# Changing a minibinder against a molybdopterin synthase sulfur carrier

The surface this binder covers runs from a charged helix, across a patch of largely nonpolar strand and loop residues, to the start of a glycine-rich tail. It belongs to the sulfur carrier subunit of molybdopterin synthase from a Schekmanbacteria bacterium. All structures and binding outcomes here are computer predictions, and none has been measured.

Target sequence: MTLKILYFAAIREKLGKKSEEITAREGETVGDLMKRLSEKYEIVAQMEKTLMVAVNKEYRDNSYLLKDGDEVALIPPVSGGQ

Starting binder, 71 residues: SEREMRERNARVAEAILAAVLHRARERAARERGSRLPVRDVPLTAAEMIEVLEEAQRLHDPYLAEVRRLQQ

Computed backbone of the complex, before any changes:
Amino acid sequence: MTLKILYFAAIREKLGKKSEEITAREGETVGDLMKRLSEKYEIVAQMEKTLMVAVNKEYRDNSYLLKDGDEVALIPPVSGGQ
Amino acid sequence: SEREMRERNARVAEAILAAVLHRARERAARERGSRLPVRDVPLTAAEMIEVLEEAQRLHDPYLAEVRRLQQ
Repeated sequence: MTLKILYFAAIREKLGKKSEEITAREGETVGDLMKRLSEKYEIVAQMEKTLMVAVNKEYRDNSYLLKDGDEVALIPPVSGGQ
Repeated sequence: SEREMRERNARVAEAILAAVLHRARERAARERGSRLPVRDVPLTAAEMIEVLEEAQRLHDPYLAEVRRLQQ
């Protein structure tokens, strides 16, 4: 199955890309995907504990089962005063 | 230097995001009747993605100009 990963802010800057299509196995969860991205990109590993994940514009936790064509947004921590 | 330029670019990106985020939180607070301080108003994933996309749209022209001047 194919996923579209969306990157923003510091992650986008570090990677030099705003999105990426990734081939994923059937049965892959958000947690599995995040582990693979953390292994591939140091910036994702560094932010792993603070990133939020949205699938098709809805926040999902690590147990969420991904489907073909899912759009996965890595949402960094954002705070106007922090 | 390249380091100093990267640091300046990051500060510009942060300022843009802060402004866009603040406006989105003000709008959300008003629409929902929230009693929270604006900076504490939570956004939905859809609202947050829209904030991040808008901030990128505002920052992209700045980055393109910086790259042009470095050529």

The binder's second helix makes most of the starting contacts. Its A45 and A46 sit by the target loop of K57, E58 and Y59, its I49, L52 and E53 gather around target F8, and its Q56 reaches target R12. Binder M48 and, from the first helix, L21 rest against target V78. Every change below is made in the binder.

## Candidate 1: Q56→D

What happens when the glutamine facing target R12 becomes a shorter, negatively charged aspartate?

Result: Predicted binding is improved. Binder D56 still lies against target R12 and adds a hydrogen bond to the backbone of target A9, although binder I49 loses contact with target I75. A short carboxylate is a good partner for a backbone NH, and the nearby arginine probably welcomes its charge. This candidate becomes the running best.

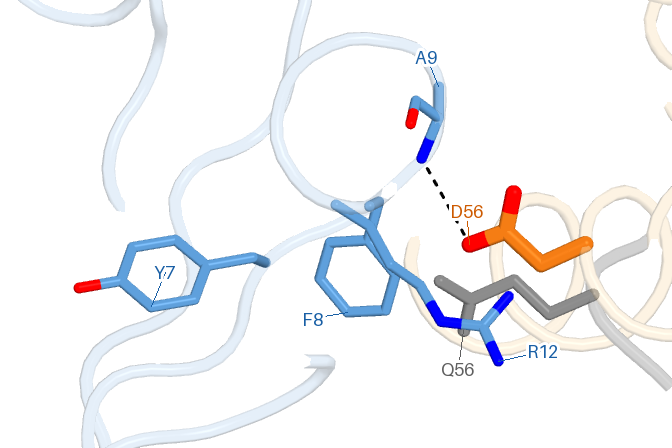
Q56→D beside target F8, A9 and R12, with the old side chain in gray, the new one in orange and target residues in blue. The close-ups each come from a single predicted structure, whose polar contacts are dashed; the text goes by what most predictions agree on, which may be fewer bonds.

## Candidate 2: A18→L

How does a leucine fare in place of this alanine on the first helix?

Result: Predicted binding is essentially unchanged. Binder A18 has no steady contact with the target, and leucine only grazes target V78 and S79, probably burying too little surface to matter. Alanine stays.

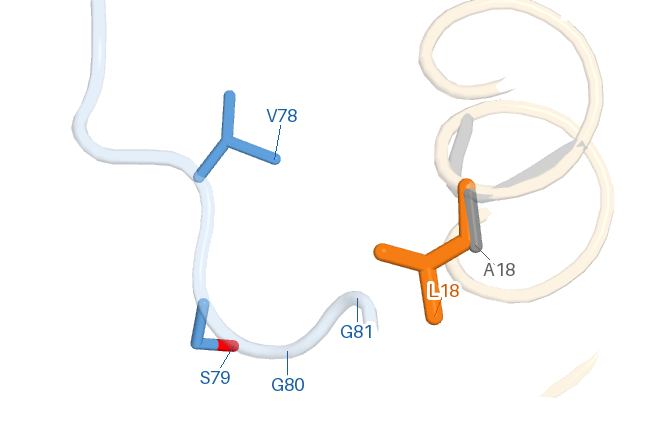
A18→L near target V78, S79, G80 and G81.

## Candidate 3: L21→A and A45→I

Suppose one contact residue shrinks on the first helix while another grows on the second. What follows?

Result: The pair is expected to reduce affinity. Binder A21 still meets target V78, but the pose shifts. Position 45 keeps target Y59 while trading target K57 and E58 for M52 and I75. Binder A46 loses target K57, and binder I49 loses target F8 and A73, while binder N9 and A10 find new contacts around target E13 and K14. The bulkier isoleucine may drive the shift, but the two changes are not separated here, and both are dropped.

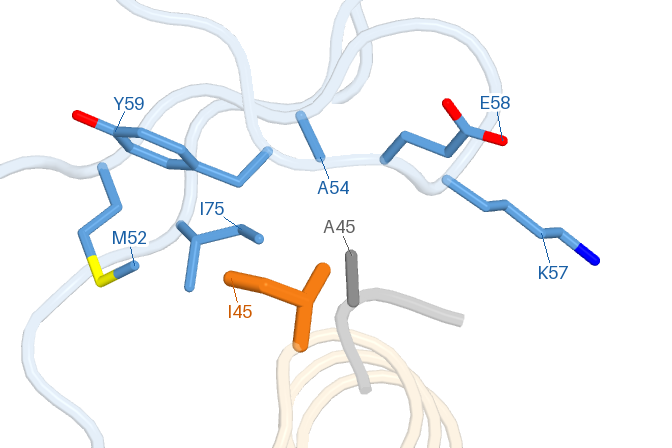
A45→I among target M52, K57, E58, Y59 and I75.

## Candidate 4: H59→W

Farther along the second helix, what does exchanging histidine for tryptophan do?

Result: This change is predicted to boost binding. The histidine hardly reaches target E13, whereas the tryptophan forms a hydrogen bond with it. The larger indole ring offers both an NH donor and a broad face, which plausibly lets it span the gap. W59 joins D56 in the running best.

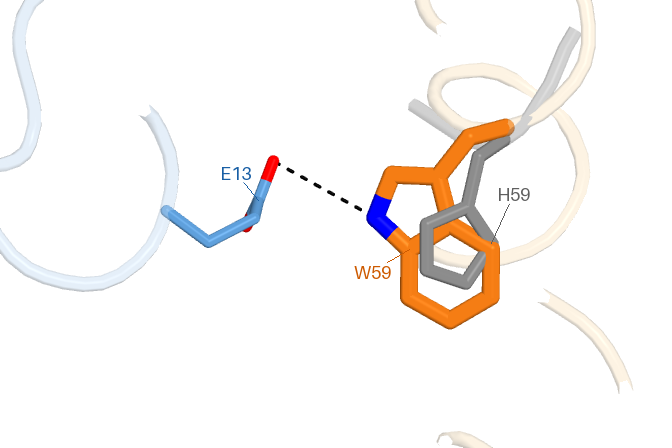
H59→W next to target E13.

## Candidate 5: D60→E

Does it matter if the neighbouring acid keeps its charge but grows by one carbon?

Result: Glutamate is disfavored by the calculation. Both acids form a salt bridge with target R12, so the contacts do not explain the difference. A longer, more flexible side chain may cost more to hold in place. The running best keeps D60.

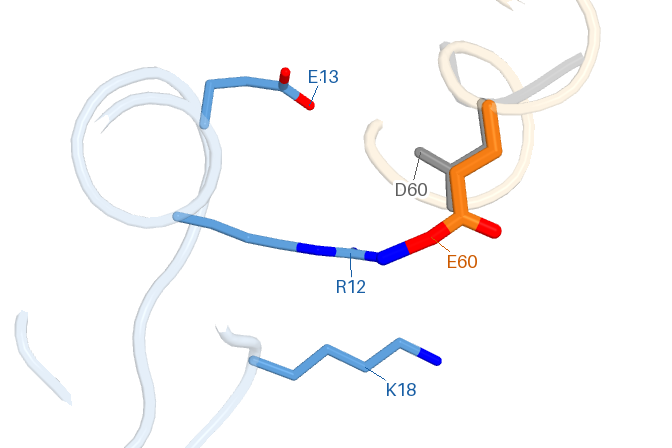
D60→E with target R12, E13 and K18.

## Candidate 6: M48→V and P61→E

Within the second helix, what comes of turning a methionine into valine and a proline into glutamate?

Result: Together they are expected to enhance affinity. In the running best, binder M48 only brushes target Y59 and I75, while V48 settles against I75. Position 61 has no steady target contact with either residue. Valine may fit the nonpolar patch better, and removing proline may steady the helix, but neither can be credited alone. Both are carried forward.

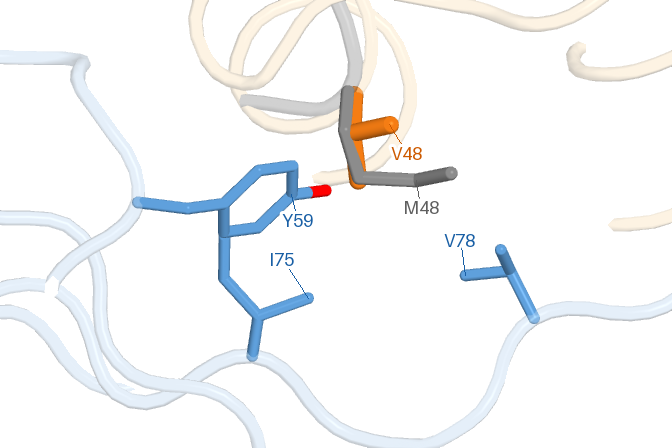
M48→V beside target Y59, I75 and V78.

## Candidate 7: D56→W

What if a large aromatic ring takes the aspartate's place at position 56?

Result: Predicted binding is reduced. In the running best, binder D56 makes a salt bridge with target R12 as well as its hydrogen bond to the target A9 backbone. Tryptophan lies against target A9, R12 and E13 but makes neither bond. Binder E53 gains contact with target F8 and takes over binder D60's salt bridge to R12, while binder L52 and W59 lose target I75 and E13, respectively. Broader contact apparently cannot replace well-placed polar bonds, and D56 stays.

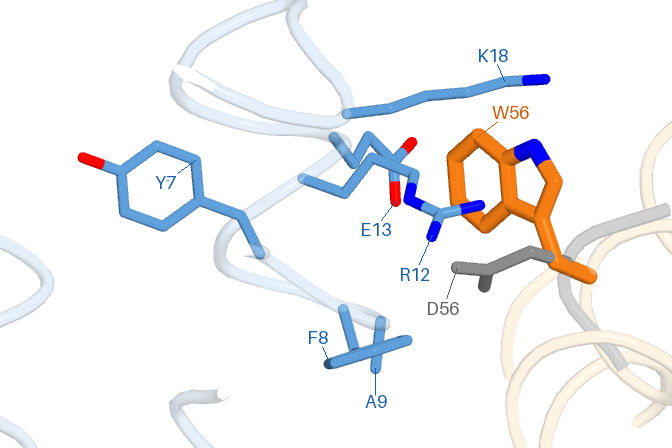
D56→W with target F8, A9, R12 and E13.

## Candidate 8: A45→D

Binder A45 sits near target K57. How does an aspartate do there?

Result: Predicted binding is sharply reduced. Alanine nestles against target K57, E58 and Y59, but with aspartate the binder cannot be placed reliably, so there are no new contacts to read. A likely reason is that a larger, charged group must shed water in a tight spot that also borders the acidic E58. The change is discarded.

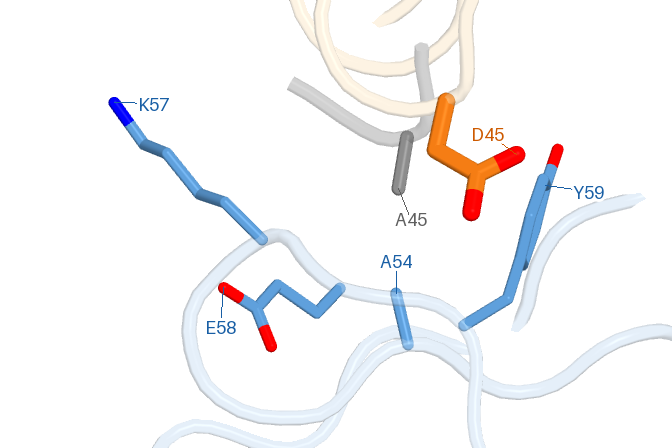
A45→D with target A54, K57, E58 and Y59.

## Candidate 9: R39→K and I49→D

What is the effect of lysine for a loop arginine, together with aspartate for an isoleucine in the second helix?

Result: The calculation strongly disfavors the combination, which yields no trustworthy binding pose. Beforehand, binder R39 only skims target G81, whereas binder I49 fits among target F8, K57, A73 and I75. A charge in that largely nonpolar hollow is the likelier cause, though this pair alone cannot establish it. Neither change is kept.

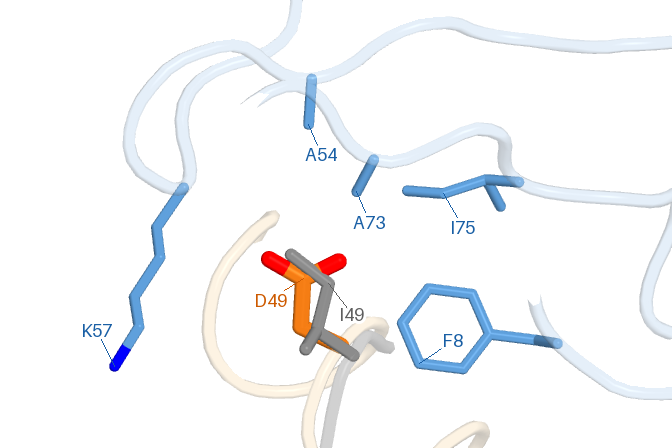
I49→D, with the variant laid onto the earlier design's pose, among target F8, K57, A73 and I75.

## Candidate 10: A18→L

With V48, W59 and E61 now in the binder, how does leucine at position 18 compare?

Result: Once again, predicted binding is about the same. Where alanine makes no lasting contact, leucine lightly touches target S79, G80 and G81. These small tail residues probably offer it little to grip, and the running best retains A18.

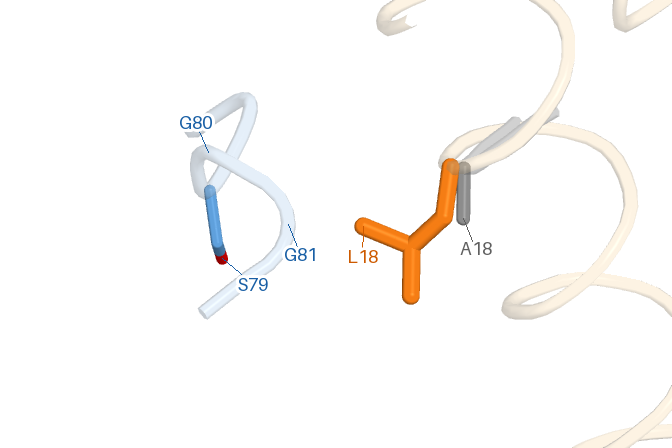
A18→L near target S79, G80 and G81.

## Candidate 11: T44→N

Just before the second helix, what happens if threonine becomes asparagine?

Result: Expected affinity holds roughly level. Either loop residue makes only glancing contact with target Y59. Both are small and polar, and both can cap the start of a helix, so they may be interchangeable here. T44 remains.

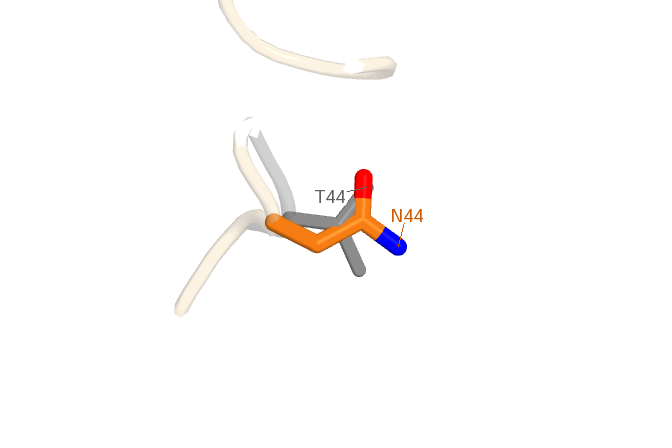
T44→N, with no target residue close enough to be drawn.

## Candidate 12: L63→V

Late in the second helix, what does shortening leucine to valine do?

Result: The calculation shows no real preference. Binder L63 has only a faint contact with target E13, and valine has no steady one. Binder W59 also stops resting against E13, which suggests that this packing can loosen at little cost. L63 is retained.

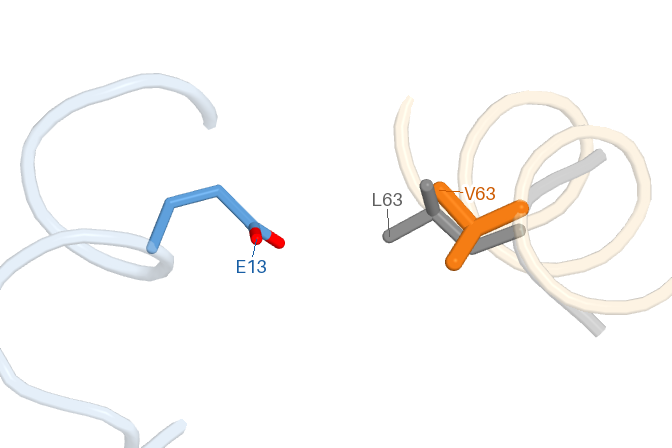
L63→V near target E13.

## Candidate 13: D56→N

Asparagine has nearly the shape of aspartate, without the charge. How does it fare at position 56?

Result: It is predicted to diminish binding greatly. Binder N56 still touches target R12, but the salt bridge and the hydrogen bond to the target A9 backbone are gone. Binder L17, I49 and W59 also lose target V78, F8 and E13, respectively. Since size hardly changes, the carboxylate itself appears to anchor this region. The running best keeps D56.

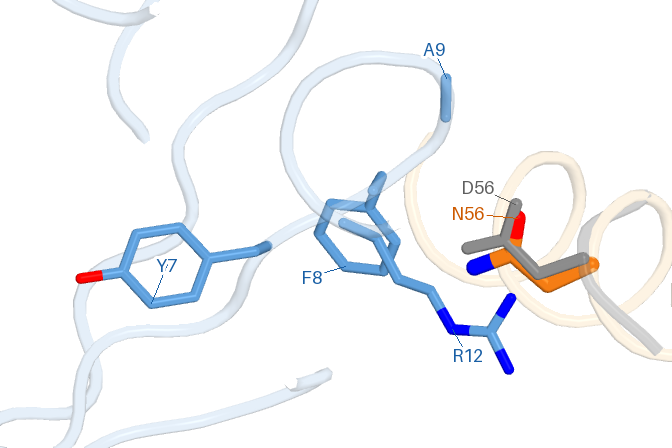
D56→N beside target Y7, F8, A9 and R12.

## Candidate 14: R39→K

What does the loop change from arginine to lysine do by itself?

Result: Predicted binding is effectively unchanged. Lysine keeps the positive charge and gives up only a marginal contact with target G81. This points to I49→D as the source of the large predicted loss in candidate 9. R39 stays.

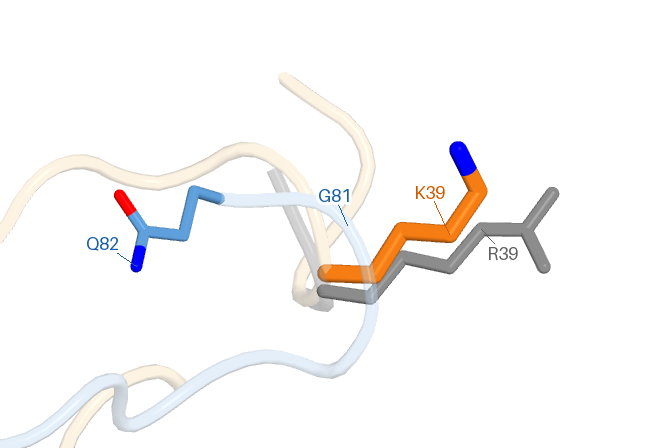
R39→K near target G81 and Q82.

## Candidate 15: W59→N and D60→W

Suppose asparagine takes position 59 and a tryptophan appears one place along, at 60. What then?

Result: The pair is disfavored by the calculation. Binder W59 lies against target E13 in the running best, and binder D60 bridges to target R12, but neither replacement holds a steady contact. Binder L17 also loses target V78. Removing D60 takes a negative charge away from the acidic target E13, yet any relief seems outweighed. The cost cannot be divided between the changes, and both are dropped.

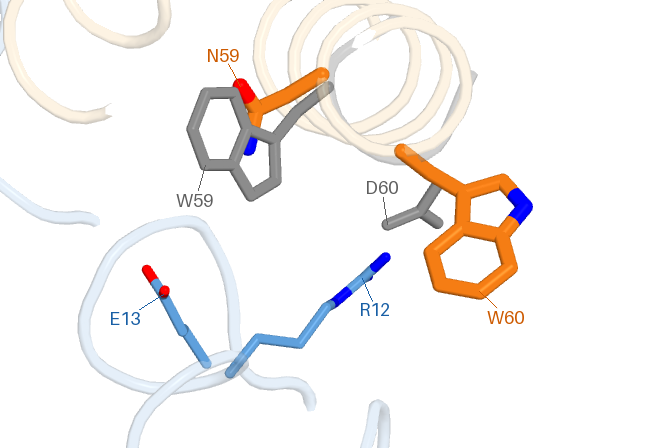
W59→N and D60→W with target R12 and E13.

## Candidate 16: A45→L

How does leucine, nonpolar like alanine but larger, do at position 45?

Result: A large drop in affinity is predicted. Leucine keeps alanine's contacts with target K57, E58 and Y59 and adds target A54. Elsewhere, however, binder L17, A46 and I49 lose target V78, K57 and F8, respectively. The extra bulk probably props the binder away from the surface, so a local gain costs contacts across the interface. A45 is kept.

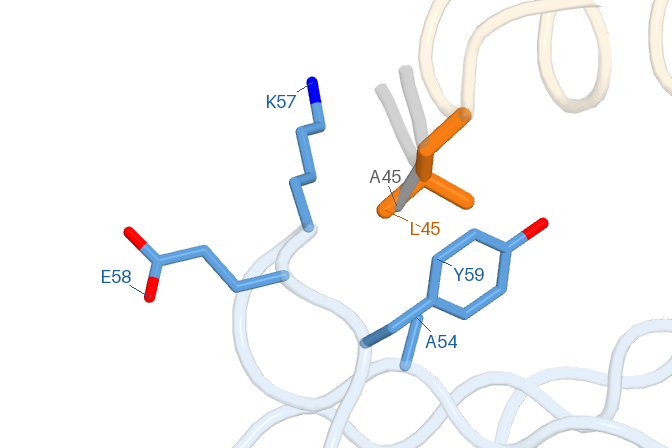
A45→L against target A54, K57, E58 and Y59.

## Candidate 17: A45→V and D56→Q

What about valine at position 45, combined with a return to glutamine at 56?

Result: Predicted binding is greatly reduced. Valine meets the same target residues as alanine, but binder A46 loses target K57 and binder I49 loses target A73. Glutamine touches target R12 and hydrogen bonds to target E13, giving up aspartate's salt bridge and backbone bond. Earlier single changes at these positions suggest that both could contribute. Neither is carried forward.

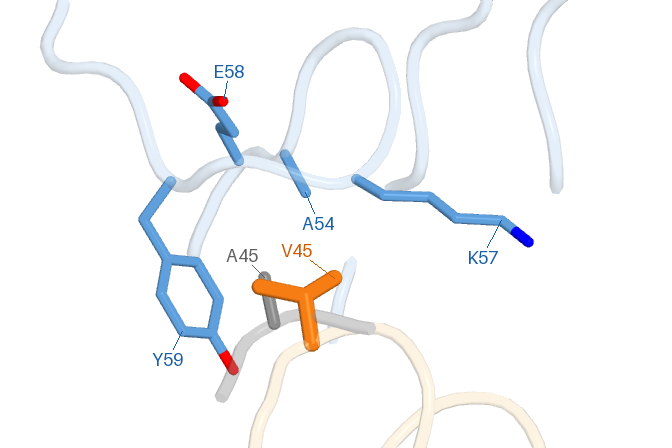
A45→V beside target A54, K57, E58 and Y59.

## Candidate 18: E53→Q

What happens when this second-helix glutamate, close to target F8, becomes a neutral glutamine?

Result: Expected affinity stays about where it is. Binder E53 only skirts target F8, while Q53 rests against it. The closer contact brings no evident benefit, and the charge seems dispensable. E53 remains.

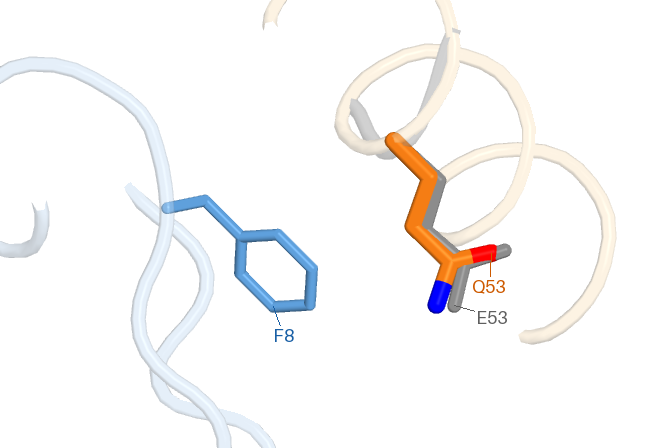
E53→Q next to target F8.

## The resulting design

The best design overall is candidate 6, which carries M48→V, Q56→D, H59→W and P61→E. Its predicted binding is greatly improved over the start, and its interface is modelled with confidence.

Final binder sequence: SEREMRERNARVAEAILAAVLHRARERAARERGSRLPVRDVPLTAAEVIEVLEEADRLWDEYLAEVRRLQQ

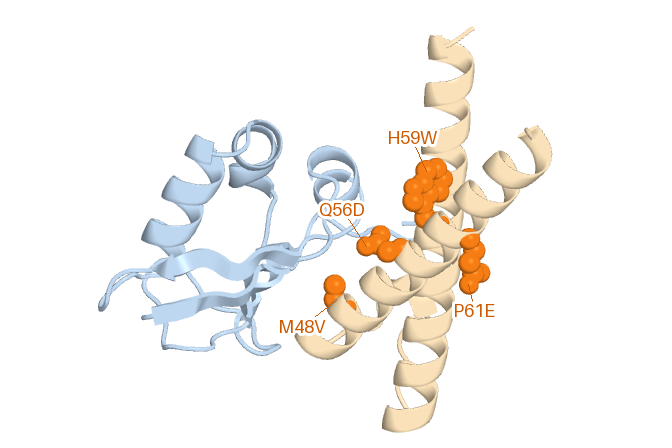
The whole final complex, with the target in pale blue, the binder in pale orange and side chains that differ from the start as orange spheres.

## What does this target want from a binder?

The predictions favor a helix with a small residue at one end of its contact face, a nonpolar middle and acids toward the other end. At binder position 45, against target K57, E58 and Y59, they favor alanine. Every candidate with a larger or charged residue there fares worse.

In the middle, binder V48, I49 and L52 cover the patch around target F8 and I75, while binder L17 and L21 rest on target V78. The favored design has nonpolar side chains at all these positions, and an acid at 49 appears especially costly.

Toward target R12, the calculation favors short acids. Binder D56 combines a salt bridge with a hydrogen bond to the target A9 backbone, and glutamine, asparagine and tryptophan all fall short of it. Aspartate is also preferred to glutamate at binder position 60, and tryptophan to histidine at 59, beside target E13.

The changes tried at binder positions 18, 39, 44, 53 and 63 make little predicted difference. What the predictions advise against is crowding position 45, burying a charge at 49 and removing the carboxylate at 56.